A nanobody against ribosomal protein uL23

A histidine on a short helix near the N terminus is the landmark of this site on large ribosomal subunit protein uL23 from Chthonomonas. Around it lie charged side chains, a second helix and a C-terminal loop. The structures here are predictions, and every outcome comes from computed scoring of their interfaces rather than from measurement.

Target sequence: MRDPHEIIERPLLTEKTNAQAGLNKYHFRVRLDANKFEIAQAIQTIYAHQGVKVLSVNTMRVKGKKRRALVRGGKPGYSPTWKKAIVTTDRPLTLFEGV

Starting nanobody: DVQLQASGGGSVQAGGSLRLSCVASQNIFELWSVGWYRQVPGSQRERVALIWFGLTHYAGSVEGRFTISRDNAKNSIYLQMNNLKPEDSAVYYCRAREDRSYWGQGTQVTVSS

Computed backbone of the complex, before any changes:
């Protein structure tokens, strides 16, 4: 398995994602090429100390913002597409052990 | 762009200690993951220690001997290396990451038998 911390790039922490934490649903930015099995395994590895089990993973691509063309007559570019994962766990998960 | 300056490497006898430091040119907040990596010539760079959103993780080969820490007020990342072994000899690189990664230039650690 690839490095779990390279697969799971960061937790997503917004008001919407905080509301879903009460349902044991947690949002992460993940590698674009990660599949659901890699994501589930990575989460269980990173948070093994909390004894969580991953019940499901849902993934979706999030399209980057449109950027202006770099040259006249060229195609407009986009900021990078990224992948979001919503992970459902069997128990509450503490995402950030900060200060 | 963030610039990272690593230091603290050197030569030490097996069983000795070294402390590596990495200073960033701007704030590295807790939303950034920070880590130390090492590389022996001819091998891929491997992760030694990581702080990832408040969680610490160590490679099995260094667990219990190495300690990563950060001091956000000083924009600094540290690696305390105790009970050093010859197999710990490598160039050590610090890394800071939000969406993209920034790397230090590396500092050589050499451990003699």
């Amino acid at each position: 398995m690839r490095d779990p911390h390279e697969i799971i790039e960061r937790p997503l922490l917004t008001e919407k994602t905080n509301a879903q934490a009460g349902l044991n649903k947690y949002h992460f930015r993940v590698r674009l090429d990660a599949n659901k099995f890699e994501i589930a395994q990575a989460i269980q590895t990173i948070y093994a100390h909390q004894g969580v089990k991953v019940l499901s993973v849902n993934t979706m691509r999030v399209k980057g913002k449109k950027r202006r063309a770099l040259v006249r007559g060229g195609k407009p570019g986009y900021s990078p597409t990224w992948k979001k994962a919503i992970v459902t766990t069997d128990r509450p998960l503490t995402l950030f052990e900060g200060v | 762009d963030v610039q990272l300056q690593a230091s603290g490497g050197g030569s030490v006898q097996a069983g000795g200690s070294l402390r590596l430091s990495c200073v960033a040119s701007q704030n590295i907040f807790e939303l950034w993951s920070v880590g130390w990596y090492r590389q022996v010539p001819g091998s891929q760079r491997e992760r030694v220690a990581l702080i990832w959103f408040g969680l610490t993780h160590y490679a099995g080969s260094v667990e219990g001997r190495f300690t990563i820490s950060r001091d956000n007020a000083k924009n600094s990342i540290y690696l305390q290396m105790n009970n050093l072994k010859p197999e710990d000899s490598a160039v050590y690189y610090c890394r800071a990451r939000e969406d993209r990664s920034y790397w230090g230039q590396g500092t050589q650690v050499t451990v003699s038998s």

Residues are numbered sequentially along each chain, without an antibody numbering scheme. At the start, the binder's framework Arg47 and CDR2 residues Leu50, Trp52 and His57 surround the target's His5. The binder's Phe53 and Leu55 reach the C-terminal loop, and CDR3 supplies salt bridges. Each step makes replacements in the running best binder and is compared with it.

Changing leucine 50 to phenylalanine and arginine 95 to isoleucine is predicted to weaken binding. Leu50 lies against the target's His5, and CDR3's Arg95 pairs with the target's Glu6, whereas the variant cannot be placed reliably. Extra bulk or the missing charge could be responsible. The starting design stays.

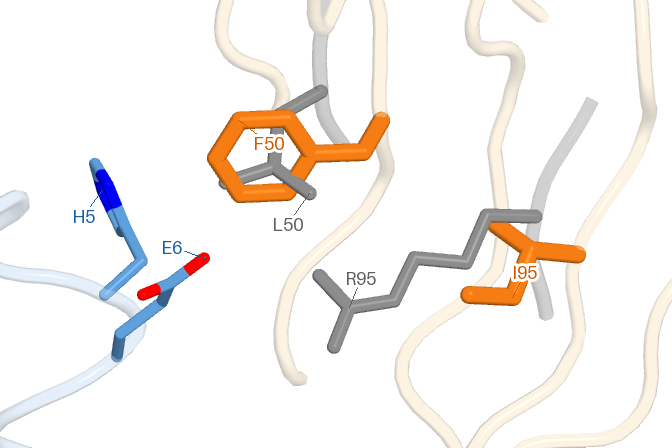
Leucine 50 to phenylalanine and arginine 95 to isoleucine near target His5 and Glu6, with old side chains gray, new ones orange and target residues blue. The close-ups each come from a single predicted structure, whose polar contacts are dashed; the text follows the consensus of the predictions, so the two can differ.

With leucine 55 to tyrosine and histidine 57 to phenylalanine, the modelled interaction gets stronger. Tyr55 keeps the leucine's contacts with the target's Tyr47, His49 and Glu97, adds Phe96, and hydrogen bonds to Gln50 and the Thr94 backbone. Phe57 stays on the target's His5 and also reaches Ile46. Both rings plausibly help bridge neighboring parts of the site, and both enter the running best.

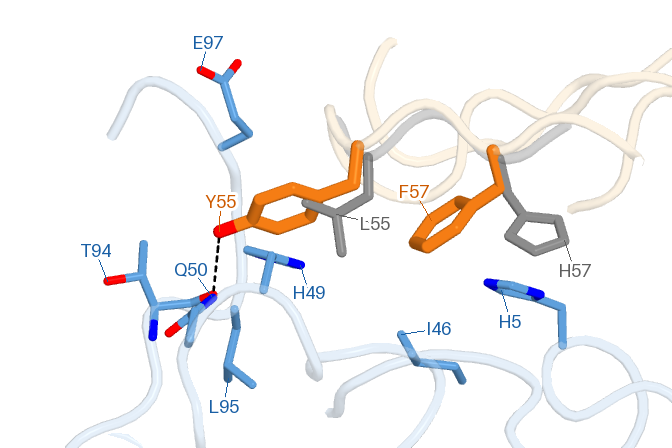
Leucine 55 to tyrosine and histidine 57 to phenylalanine, with target His5, Ile46, His49, Gln50 and Thr94.

Next come phenylalanine 29 to serine and arginine 97 to lysine, and predicted affinity rises. Neither residue at CDR1 position 29 makes lasting contact. In CDR3, Lys97 only grazes the target's Glu6, giving up the arginine's salt bridge there and its hydrogen bond to the His5 backbone. The binder's Asp99 also loses its bridge to the target's Arg10. However, the binder's Trp32 now settles against the target's Glu9, Arg10 and Arg29, which may outweigh those losses. Both replacements are kept.

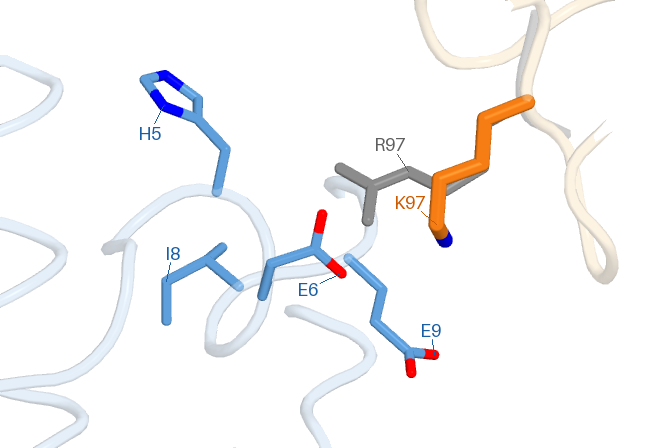
Arginine 97 to lysine, with target His5, Glu6, Ile8 and Glu9.

Tyrosine 55 to glutamate with phenylalanine 57 to valine is inferior by the score. Glu55 loses the tyrosine's hydrogen bonds and merely brushes the target's His5 and Ile46, while Val57 retains only His5. The backbone hydrogen bond between binder Phe53 and target Glu97 also goes, suggesting that CDR2 sits less snugly. The pair is dropped.

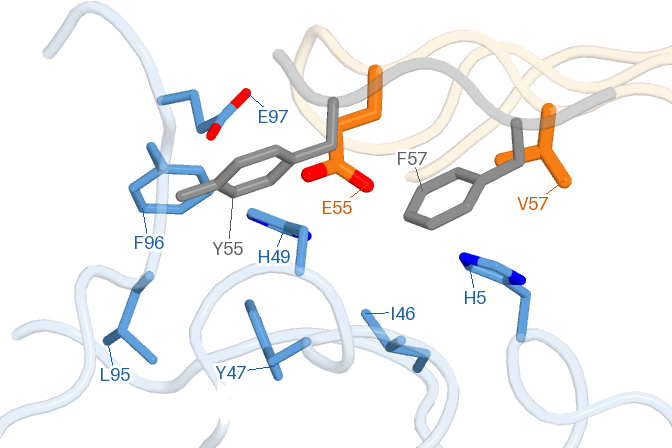
Tyrosine 55 to glutamate and phenylalanine 57 to valine, with target His5, Ile46, His49 and Phe96.

When the step is tyrosine 55 to leucine and phenylalanine 57 to isoleucine, predicted affinity falls sharply. Leu55 touches only the target's Glu97, Ile57 only its His5, and the same backbone bond is lost. Hydrophobicity alone does not seem to substitute for the rings, which stay.

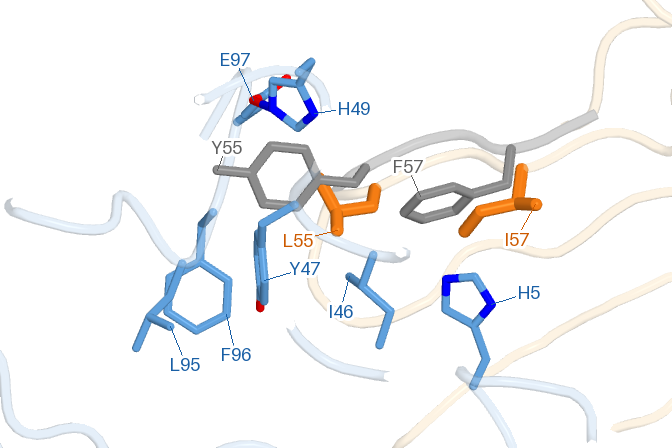
Tyrosine 55 to leucine and phenylalanine 57 to isoleucine, with target His5, Ile46 and Glu97.

In CDR3, glutamate 98 to arginine with aspartate 99 to glutamine is predicted to strengthen binding. Position 98 has no persistent contact before or after, and Gln99 trades a salt bridge with the target's Arg29 for a glancing touch. The contacts do not explain the gain. This variant becomes the running best.

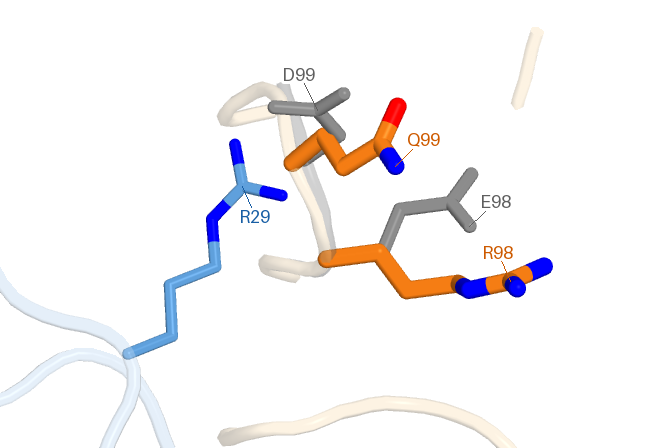
Glutamate 98 to arginine and aspartate 99 to glutamine, with target Arg29.

After tyrosine 55 to methionine and phenylalanine 57 to leucine, the modelled interaction gets much weaker. Met55 reaches the target's Ile46, Tyr47 and Glu97 but lacks the tyrosine's hydrogen bonds, and Leu57 keeps His5 without Ile46. The binder's Trp52 also parts from the target's Tyr47, and the backbone bond to Glu97 breaks. Flexible chains apparently fit this surface less well, and neither is kept.

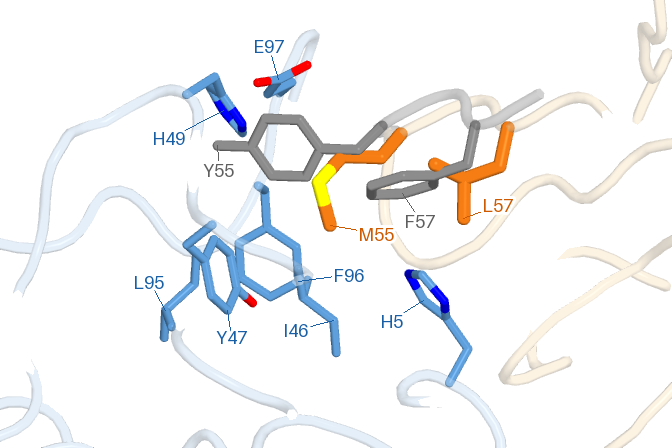
Tyrosine 55 to methionine and phenylalanine 57 to leucine, with target His5, Ile46, Tyr47 and Glu97.

Leucine 50 to tyrosine plus phenylalanine 57 to histidine is far inferior by the score. Both original residues rest on the target's His5, and the variant has no dependable binding position. Crowding at 50 is one possible cause. The running best stands.

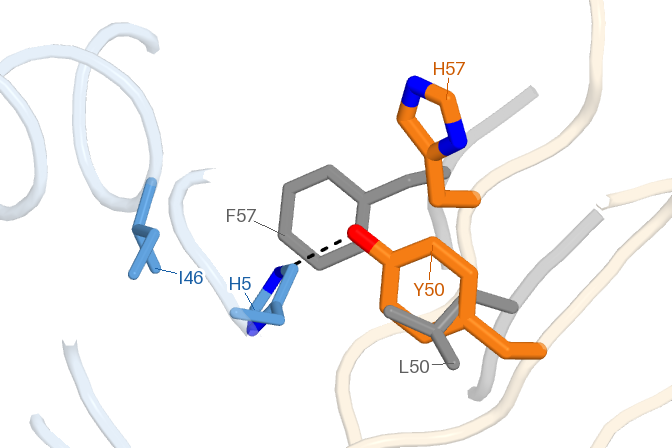
Leucine 50 to tyrosine and phenylalanine 57 to histidine, with target His5 and Ile46.

Phenylalanine 57 to threonine and arginine 95 to tyrosine are predicted to weaken binding greatly. Thr57 misses the target's Ile46, Tyr95 has no stable contact in place of the Glu6 salt bridge, and binder Arg47 loses its hydrogen bond to target His5. New packing elsewhere seems not to compensate, and the pair is discarded.

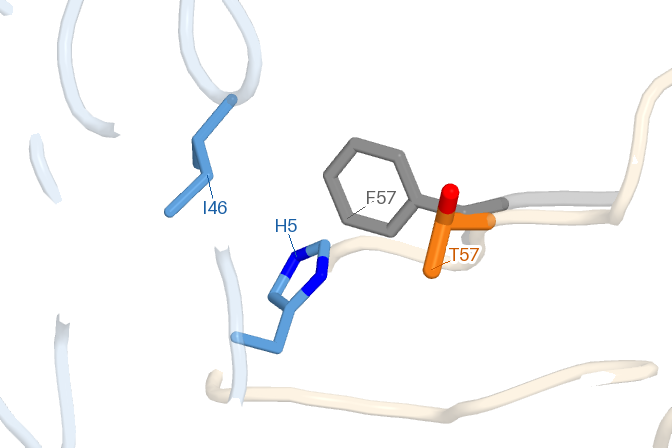
Phenylalanine 57 to threonine, with target His5 and Ile46.

For tyrosine 55 to asparagine with phenylalanine 57 to tyrosine, predicted affinity falls steeply. Tyr57 stays on the target's His5 and swaps packing on Ile46 for a hydrogen bond to its backbone. Asn55 retains only the target's Glu97, probably being too short to span the tyrosine's partners. Neither is adopted.

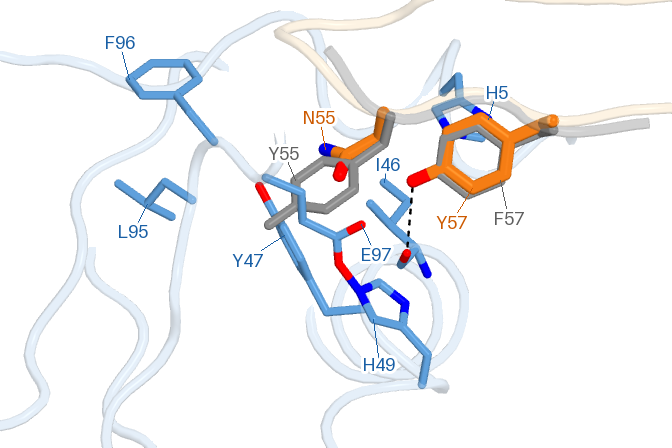
Tyrosine 55 to asparagine and phenylalanine 57 to tyrosine, with target His5, Ile46 and Glu97.

The modelled interaction gets weaker with tyrosine 55 to glutamate and phenylalanine 57 to tyrosine. Tyr57 behaves as before, while Glu55 hydrogen bonds to the target's His49 and touches Phe96. Only position 55 differs from the previous step, so glutamate costs less than asparagine here, perhaps through its longer reach. Binder Phe53 still loses its backbone bond to target Glu97, and the running best is unchanged.

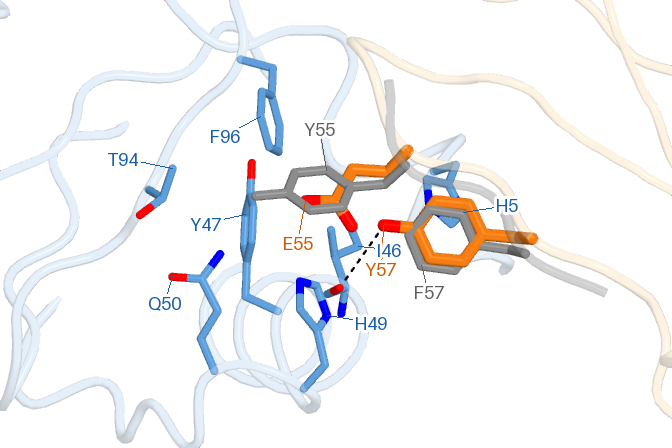
Tyrosine 55 to glutamate and phenylalanine 57 to tyrosine, with target His5, Ile46, His49 and Phe96.

Tryptophan 32 to aspartate with leucine 50 to valine is predicted to weaken binding severely. The variant finds no convincing position on the target. It removes a broad ring from the target's Glu9, Arg10 and Arg29 and shortens a side chain against His5, and either loss might matter. Both replacements are set aside.

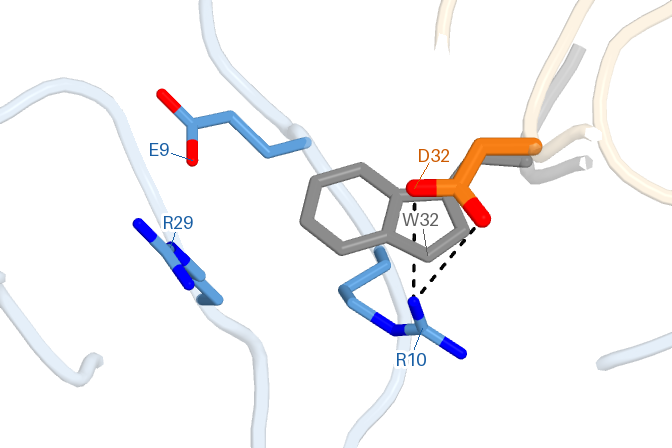
Tryptophan 32 to aspartate, with target Glu9, Arg10 and Arg29.

With phenylalanine 57 to asparagine and arginine 95 to asparagine, predicted affinity falls a long way. Asn57 leaves the target's Ile46 and hardly meets His5, Asn95 does not replace the Glu6 salt bridge, and binder Arg47 loses its hydrogen bond to His5. Short neutral side chains seem to hold this helix poorly, and neither is retained.

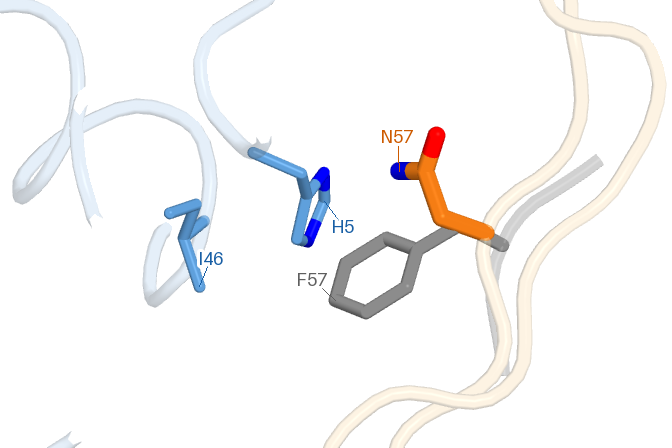
Phenylalanine 57 to asparagine, with target His5 and Ile46.

Combining tryptophan 32 to glutamine and tyrosine 55 to threonine gives a design much inferior by the score. Its placement is uncertain, plausibly because it loses both the ring on the target's strands and the ring between its second helix and C-terminal loop. The running best holds.

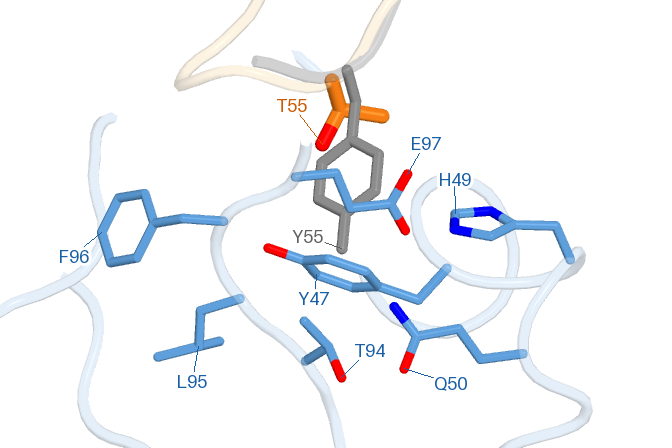
Tyrosine 55 to threonine, with target Tyr47, His49, Gln50, Thr94 and Phe96.

Leucine 50 to isoleucine and phenylalanine 53 to tyrosine make the modelled interaction far weaker. Ile50 still meets the target's His5. Tyr53 keeps the phenylalanine's contacts with the target's Arg10, Pro11, Phe96 and Glu97 and adds a hydrogen bond to Arg10. Binder Arg47 loses its hydrogen bond to His5, but the contacts hardly explain so large a drop. The pair is not kept.

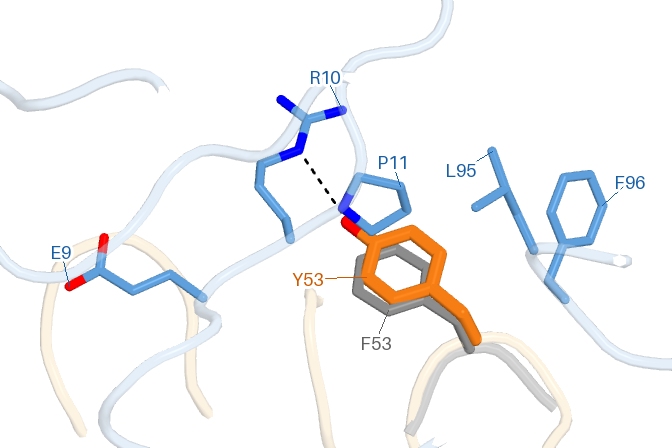
Phenylalanine 53 to tyrosine, with target Arg10, Pro11 and Phe96.

Predicted affinity falls heavily on changing tryptophan 52 to asparagine and phenylalanine 57 to leucine. Trp52 spans the target's His5, Ile8, Pro11, Ile46 and Tyr47 and hydrogen bonds to the Glu9 backbone. Asparagine probably cannot fill that largely nonpolar space, and with Phe57 also gone no reliable complex emerges. The variant is dropped.

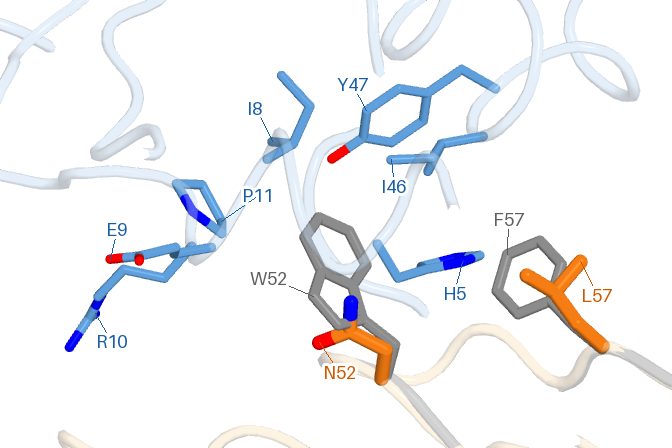
Tryptophan 52 to asparagine and phenylalanine 57 to leucine, laid onto the earlier design's pose, with target His5, Ile8, Pro11 and Ile46.

Phenylalanine 53 to glutamate with tyrosine 55 to asparagine is predicted to weaken binding markedly, and the variant cannot be positioned with confidence. Both original rings lie against the target's Phe96, a surface that polar side chains likely suit less well. The running best remains.

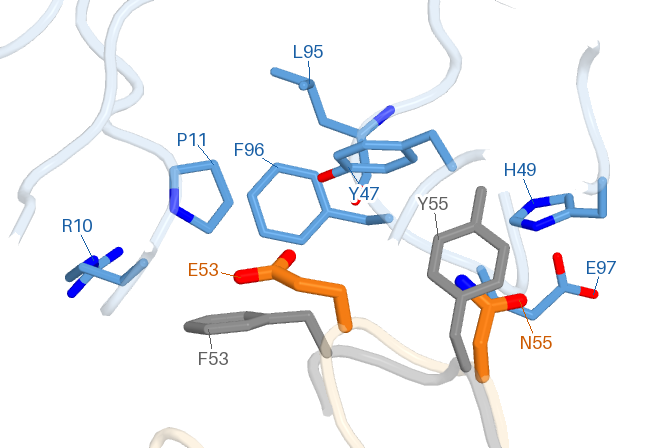
Phenylalanine 53 to glutamate and tyrosine 55 to asparagine, laid onto the earlier design's pose, with target Arg10, Pro11, Phe96 and Glu97.

The overall best design carries Ser29, Tyr55, Phe57, Lys97, Arg98 and Gln99. It is far superior to the start by the score, with moderate confidence in its predicted interface.

Final nanobody: DVQLQASGGGSVQAGGSLRLSCVASQNISELWSVGWYRQVPGSQRERVALIWFGYTFYAGSVEGRFTISRDNAKNSIYLQMNNLKPEDSAVYYCRAKRQRSYWGQGTQVTVSS

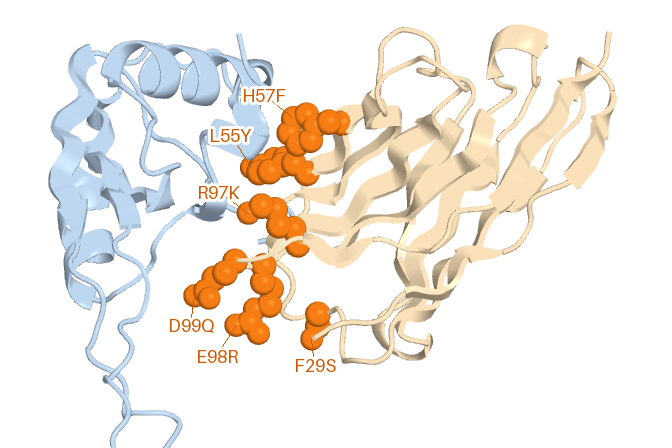
The final complex, with the target pale blue, the binder pale orange and side chains that differ from the start as orange spheres.

Replacements came in pairs, so individual preferences are inferences. The predictions favor an aromatic CDR2: tryptophan at binder position 52 among the target's Ile8, Pro11 and Ile46, phenylalanine at 53 on Pro11 and Phe96, tyrosine at 55 bonding to Gln50 and the Thr94 backbone, and phenylalanine at 57 across His5 and Ile46. They also favor the binder's Trp32 over the target's strands, its Leu50 against His5, and its Arg47 and Arg95 paired with the target's Asp3 and Glu6. Salt bridges from binder positions 97 and 99 appear dispensable. The predictions argue against trading the rings for aliphatic or small polar side chains, reshaping position 50, or removing the charge at 95.